Methionine is the signature residue of this site on a copper-binding protein from Burkholderiales. Several methionines lie close together, forming a flexible, greasy patch with lysines nearby. The binder is a nanobody, numbered sequentially along its chain rather than by an antibody scheme. All structures here, and all judgments that binding rises, falls or holds, are computed rather than measured.

Target: MKTVLRNTAFSVLIALASATAWAAGNANELAEGEVRKIDKDSRKLTLKHGPVKNLDMPGMTMAFQVKDGAMLDAVQTGDKVRFQAEKIDGKLTVTRLEAAR

Starting nanobody: QVQLVESGGGLVQPGGSLRLSCAASGSIFSGSNNGWYRQAPGEQRESVASMLIDGTTKYADSVKGRFTISRDNAKNTVALQMNSLKPEDTAVYYCHATIFEDVYMTKYWGQGTQVTVSS

Here is the predicted structure of the unmutated complex.
Amino acid sequence: MKTVLRNTAFSVLIALASATAWAAGNANELAEGEVRKIDKDSRKLTLKHGPVKNLDMPGMTMAFQVKDGAMLDAVQTGDKVRFQAEKIDGKLTVTRLEAAR
Amino acid sequence: QVQLVESGGGLVQPGGSLRLSCAASGSIFSGSNNGWYRQAPGEQRESVASMLIDGTTKYADSVKGRFTISRDNAKNTVALQMNSLKPEDTAVYYCHATIFEDVYMTKYWGQGTQVTVSS
Repeated sequence: MKTVLRNTAFSVLIALASATAWAAGNANELAEGEVRKIDKDSRKLTLKHGPVKNLDMPGMTMAFQVKDGAMLDAVQTGDKVRFQAEKIDGKLTVTRLEAAR
Repeated sequence: QVQLVESGGGLVQPGGSLRLSCAASGSIFSGSNNGWYRQAPGEQRESVASMLIDGTTKYADSVKGRFTISRDNAKNTVALQMNSLKPEDTAVYYCHATIFEDVYMTKYWGQGTQVTVSS
């Protein structure tokens, strides 16, 4: 039974690979914030933050999901931070988090 | 689930005034960015007036000085006072809200109300 030839190639996987190169270009702009609350159980971080340009989000105090729970171990309430956020599965999510000077 | 309902549209003569109102069910506007948009036939929908969660307002140049957005958090309403109306203000006016709750940012539109400025 030699039907193996037809399950190929046409997988069109090629189209997926070509689109990934530019996702990071505009992501270098980090928003600024101050940690107001840390909830490790729900993996949430509440920030009093300045504008988040990629989300058209003005300065406000807002809760975010955290992509990597380890991010929460590196900050304390009151810390000034720089961060990147995206909308993932309908939730505002911190995808990068670093201390500000 | 939030529903936005506009009211106050209608027919008015040039130079006249109308007050549009937007009521929300199941939410409070104190935690939202609000806006009024309009669309004339064959044109793109454009922002007319907006009020951010912190109360900051912005107006399109074409309506500045004639239109005033306001928000009444106790009544859960947003209004647009439109004075010195011109034929070019004729459009369908839409209420818009961006509501921030927990980790969510959700946008809502009303169905629109017709404003016609004609002699």

The starting design, our first lead, meets the target mainly through CDR3, while L52 of CDR2 rests on target P58. Each mutant is built from the current lead and compared with it.

## Mutant 1: similar side chains in CDR3

F100M/E101D/D102E/Y104I keeps each position's broad chemistry. In the lead, F100 lies against target M57, M60 and M62, E101 grazes M62, D102 forms a salt bridge with K44, and Y104 rests on G90 and K91. These edits likely make a much looser binder.

The mutant cannot be placed reliably, so no single edit can be blamed. Losing both aromatic rings may remove too much contact surface.

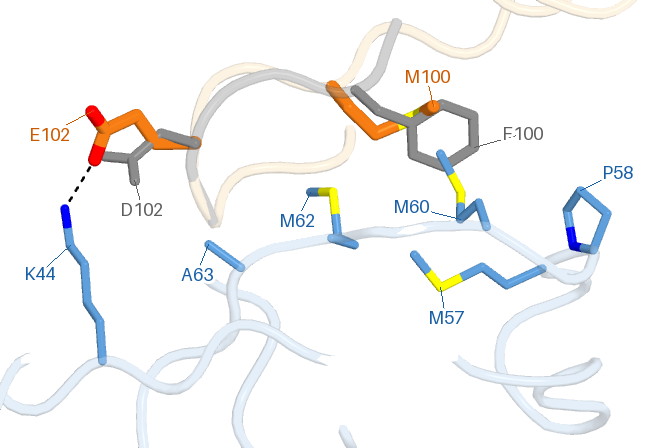
F100M and D102E near target K44, M57, M60 and M62, with old side chains gray, new ones orange and target residues blue. Dashes in these pictures mark polar contacts in a single prediction; some don't hold up in repeat predictions, and the text doesn't count them.

## Mutant 2: rearranged polarity

F100S/E101L/D102Y/V103E alters the same loop, now including V103, which sits against target K44, A63, F64 and K91 and makes a backbone hydrogen bond with L92. Versus the current lead, the mutant is predicted to bind far worse.

No dependable pose emerges. Plausibly, serine leaves the methionines uncovered, tyrosine forfeits the salt bridge, and glutamate puts charge beside F64.

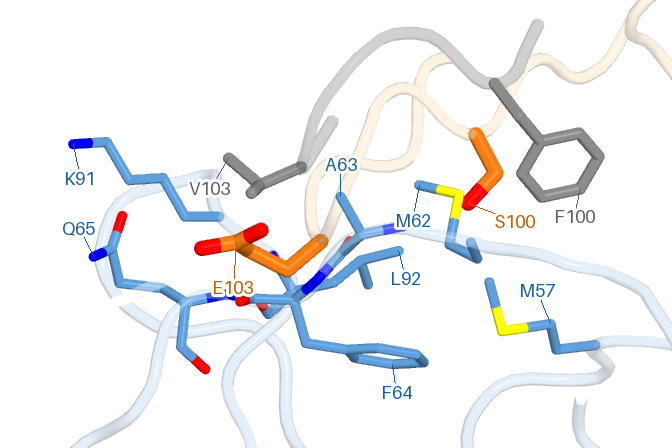
V103E and F100S laid onto the lead's pose, near target M57, M62, F64 and L92.

## Mutant 3: positions 101 and 103

E101Q/V103M neutralizes the acid at the edge of target M62 and lengthens the side chain beside F64. According to the prediction, the binder becomes worse at holding the target.

Its placement is again uncertain. Methionine's flexibility or the lost charge could be responsible.

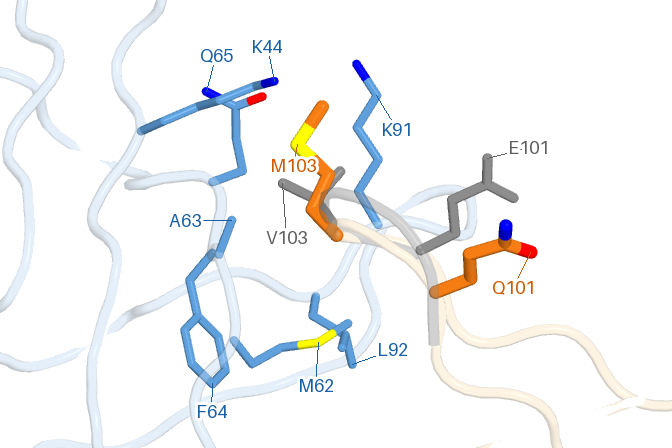
V103M and E101Q near target K44, M62, F64 and L92.

## Mutant 4: CDR1 and position 103

In G31I/N33L/V103L, the old G31 has no lasting contact, N33 brushes target P58, and V103 sits by A63 and F64. The combination is likely highly beneficial for binding and becomes the current lead.

The pose shifts. L103 reaches target Q65 and adds a backbone hydrogen bond with A63 to the one with L92. Binder S30 meets target M60, and binder I53 engages D56, although the K44 salt bridge and F100's contact with M62 are lost. Leucine may help the loop settle against the target's strands, but I31 and L33, without steady contacts themselves, could contribute indirectly.

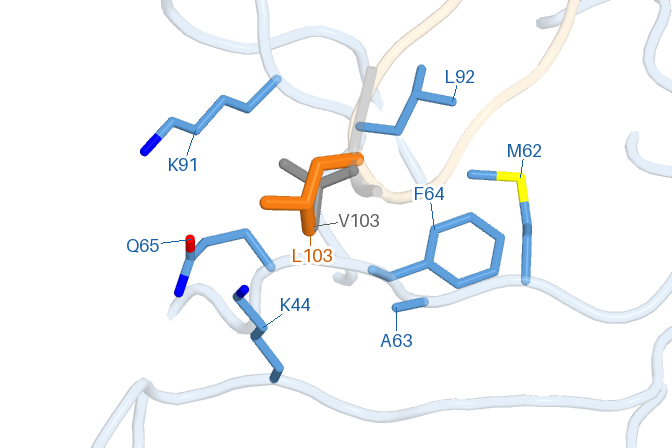
V103L among target K44, A63, F64, Q65 and L92.

## Mutant 5: moving an aromatic ring

I53Y/F100I changes two hydrophobic contacts. I53 lies along target P51, D56, M57 and P58, with a backbone hydrogen bond to D56, while F100 covers M57, P58 and M60. Predicted affinity declines.

Y53 reaches target K53 but loses the hydrogen bond, and I100 sits on M60 and M62. Neither retains M57 or P58, which may outweigh the restored K44 salt bridge.

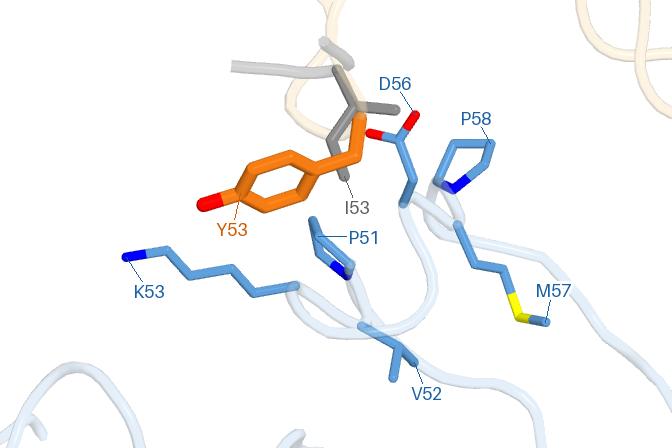
I53Y beside target P51, K53, D56, M57 and P58.

## Mutant 6: edits in every CDR

S32G/L52F/F100Q/E101R replaces S32, which skims target D56 and P58; L52, which leans on D56; F100, on the methionine patch; and E101, near M62. In silico, these edits should lower affinity.

The binder shifts, and Q100 moves to target M62 and A63, hydrogen bonding to the A63 backbone. F52 and R101 find no stable partners, and G32 only grazes the surface. A polar amide is probably a poor substitute for a ring among methionines.

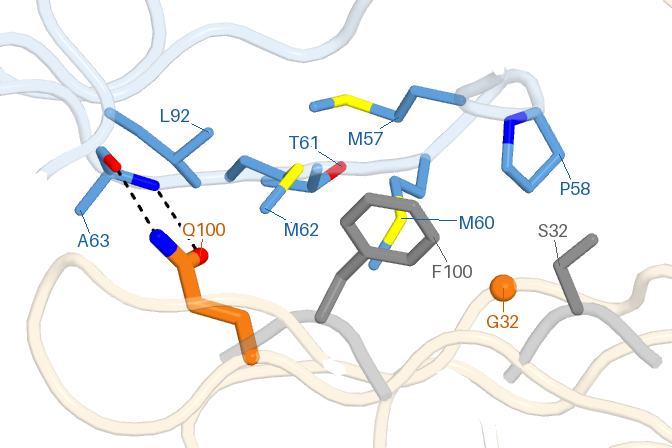
F100Q and S32G near target M57, P58, M60, M62 and A63.

## Mutant 7: longer side chains in CDR1

S30R/S32M enlarges S30, which touches target M60, and S32, on the fringe of D56 and P58. The result is likely neither a tighter nor a looser binder, and the edits are not kept.

R30 retains M60 and hydrogen bonds to the target's T61 backbone, while M32 merely brushes D56. An exposed hydrogen bond may gain little because water makes a comparable one.

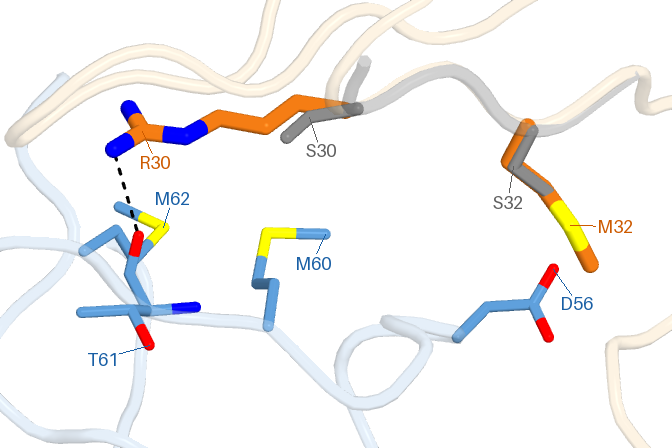
S30R and S32M near target D56, M60 and T61, with the old binder laid onto the new pose.

## Mutant 8: two phenylalanines

I53F/L103F puts rings in place of I53, on the target loop from P51 to P58, and L103, whose backbone pairs with A63 and L92. The mutant is expected to bind worse than the current lead.

F53 gains target K53 but loses M57. F103 gains K91 but loses A63, including the hydrogen bond. The K44 salt bridge returns, yet the rigid rings may fit less snugly than the aliphatic side chains.

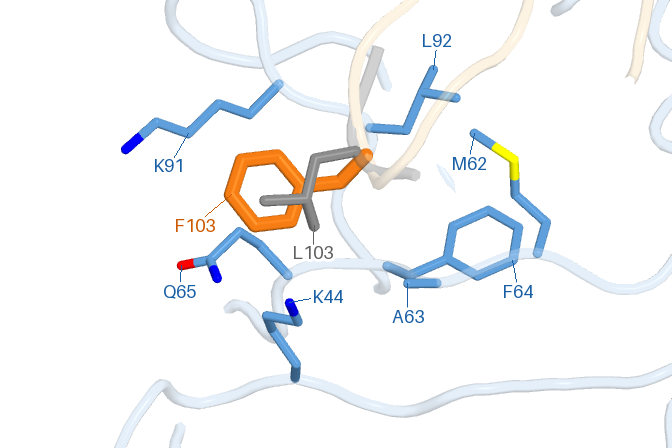
L103F among target K44, A63, F64, Q65 and K91.

## Mutant 9: acidic side chains

N34D/D102E changes N34, which lightly touches target D56, and D102, which now rests on A63 and hydrogen bonds to its backbone. The prediction has this mutant holding the target better, and it becomes the current lead.

E102 forms a salt bridge with target K44, and binder M105 gains M57 and a backbone hydrogen bond to K87. The backbone bonds from I53 to D56 and from L103 to A63 lapse. D34 sits near the like-charged D56, so the gain more plausibly comes from CDR3, though neither edit is tested alone.

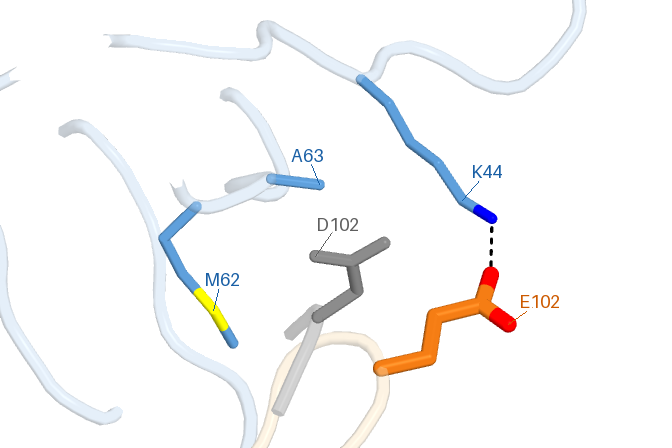
D102E near target K44, M62 and A63.

## Mutant 10: trimming two side chains

T56S/L103V shortens binder T56, which has no regular partner, and L103, which lies against target A63 and F64. The pair is likely detrimental to binding.

S56 remains free. V103 keeps the L92 hydrogen bond and touches K44 and K91 as well, but binder I53 and F100 both lose target P58. Valine may seat the loop differently, at a cost elsewhere in the interface.

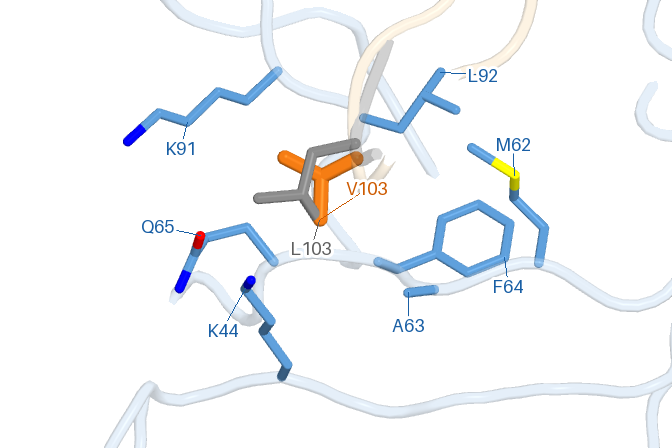
L103V among target K44, A63, F64, K91 and L92.

## Mutant 11: positions 101 and 105

E101W/M105I replaces E101, still marginal at target M62, and M105, which spans L55, M57, K87 and L92 and hydrogen bonds to K87 through its backbone. Computed affinity falls sharply.

W101 stays marginal, and I105 keeps only L92. The salt bridges from binder E102 to target K44 and from binder K107 to target D56 both disappear. Short, branched isoleucine probably cannot match methionine's reach.

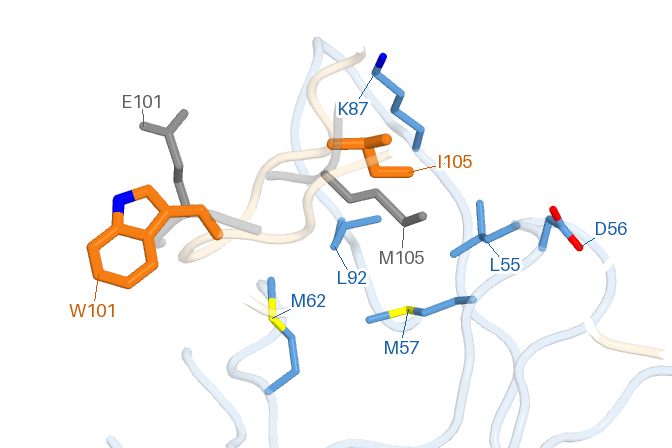
M105I and E101W near target L55, M57, M62, K87 and L92.

## Mutant 12: smaller residues in CDR3

E102D/L103V/Y104D shrinks E102, paired with target K44; L103, beside A63 and F64; and Y104, on G90 and K91. In silico, this should reduce affinity.

D102 keeps its salt bridge and D104 adds one with K91. However, binder I53 and F100 again lose target P58, as in mutant 10. The shared valine is a reasonable suspect, and the new charge pair evidently does not compensate.

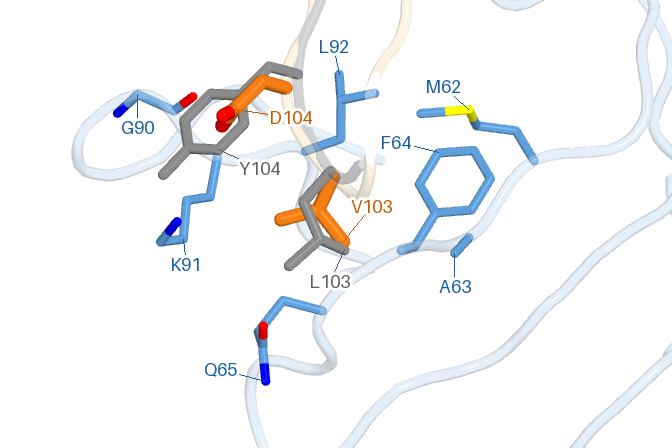
L103V and Y104D near target A63, F64, G90 and K91.

## Mutant 13: aliphatic residues at 100 and 101

F100L/E101I replaces the ring covering target M57, P58, M60 and M62, along with the acid grazing M62. These edits likely loosen binding greatly.

The model settles on no clear pose. Aromatic rings interact well with methionine sulfur, so hydrophobicity alone may not suffice at 100. Still, every mutant that changes E101 also fares worse, so that residue cannot be dismissed.

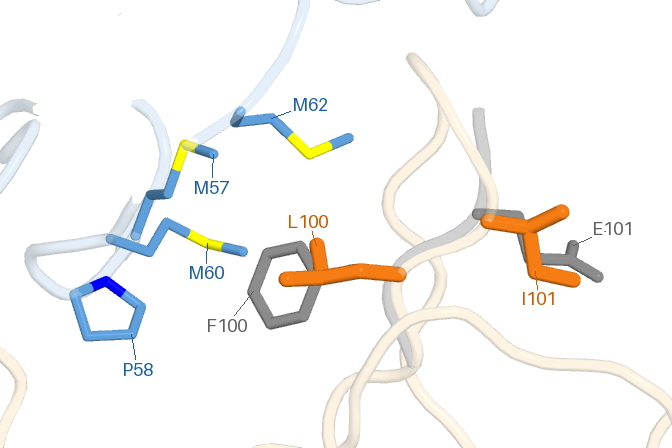
F100L and E101I laid onto the lead's pose, near target M57, P58, M60 and M62.

## Mutant 14: scattered edits

F29L/T56R/E102D/Y104V changes F29, which just reaches target M62; binder T56, which has no partner; E102, paired with K44; and Y104, on G90 and K91. The mutant is predicted to bind better and becomes the current lead.

L29 and R56 make no steady contact, D102 preserves the salt bridge, and V104 only skims the target. Binder L103 gains K91, while I53 loses P58. The contacts do not clearly explain the gain, but tyrosine at 104 appears dispensable.

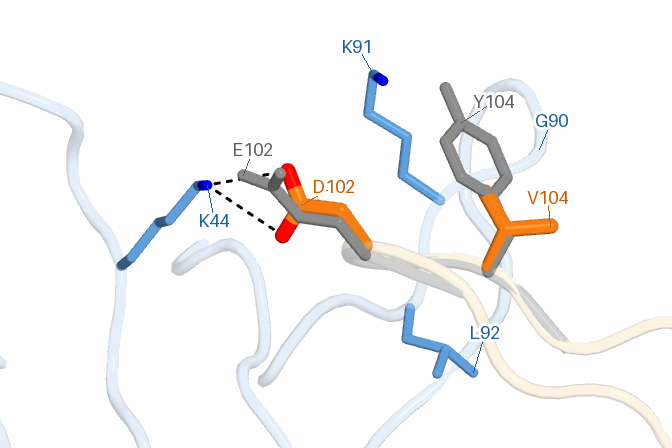
Y104V and E102D near target K44, G90, K91 and L92.

## Mutant 15: rings at 103 and 105

D102E/L103Y/M105H edits the partner of target K44, the leucine against K44, A63, F64 and K91, and the methionine spanning L55, M57, K87 and L92. According to the prediction, the binder becomes far worse at holding the target.

No trustworthy pose is found. An earlier lead accommodates E102, so suspicion falls on the polar rings placed at two largely hydrophobic contacts.

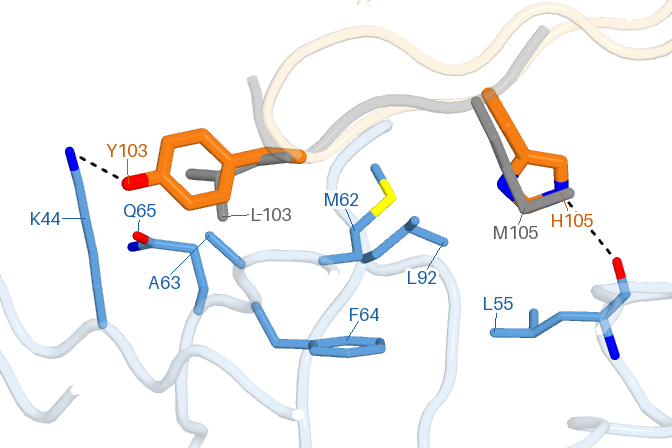
L103Y and M105H near target L55, A63, F64 and L92.

## Mutant 16: positions 53 and 103

I53F/L103I replaces I53, which touches target P51, K53, D56 and M57, and moves the branch point of L103, beside F64. The pair is likely strongly detrimental to binding.

I103 keeps leucine's contacts and adds Q65, but F53 loses target M57. Binder M105 also loses M57, and binder K107 loses its salt bridge with D56. Small changes of shape may thus disturb neighboring contacts.

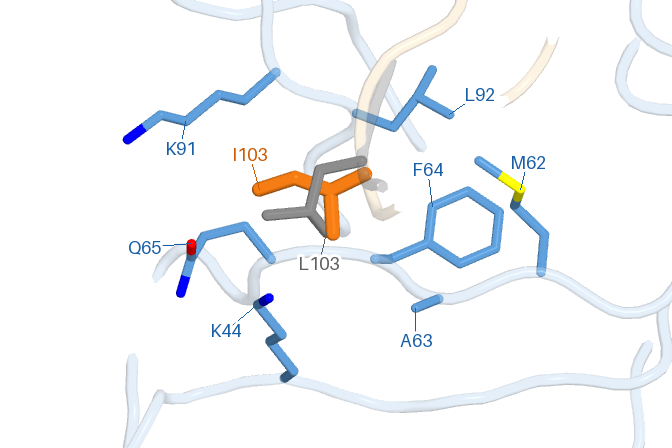
L103I among target K44, A63, F64, Q65 and K91.

## What the target wants

The best design is mutant 14, carrying F29L/G31I/N33L/N34D/T56R/V103L/Y104V. It has a confidently modelled interface and is predicted to bind far better than the start.

Final nanobody: QVQLVESGGGLVQPGGSLRLSCAASGSILSISLDGWYRQAPGEQRESVASMLIDGRTKYADSVKGRFTISRDNAKNTVALQMNSLKPEDTAVYYCHATIFEDLVMTKYWGQGTQVTVSS

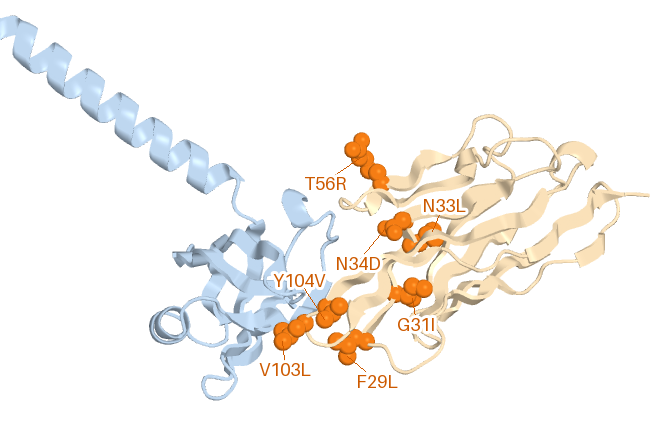
The final complex, with the target pale blue, the binder pale orange and side chains that differ from the start as orange spheres.

The predictions favor hydrophobic side chains of particular shapes: phenylalanine at binder position 100 over target M57, P58, M60 and M62; leucine at 103 against A63 and F64, its backbone bonded to L92; methionine at 105, reaching L55, M57, K87 and L92; and isoleucine at 53 along the loop bearing D56 and M57. Around this core, they favor either acid at 102 for target K44, and retain binder K107 opposite target D56. Binder positions 30, 32 and 104 appear more permissive.

Since edits always come in groups, these preferences are inferences. The predictions argue against removing the ring at 100, placing aromatics at 53 or 103, substituting valine or isoleucine for L103, shortening M105, or trading hydrophobic fit for an extra polar contact.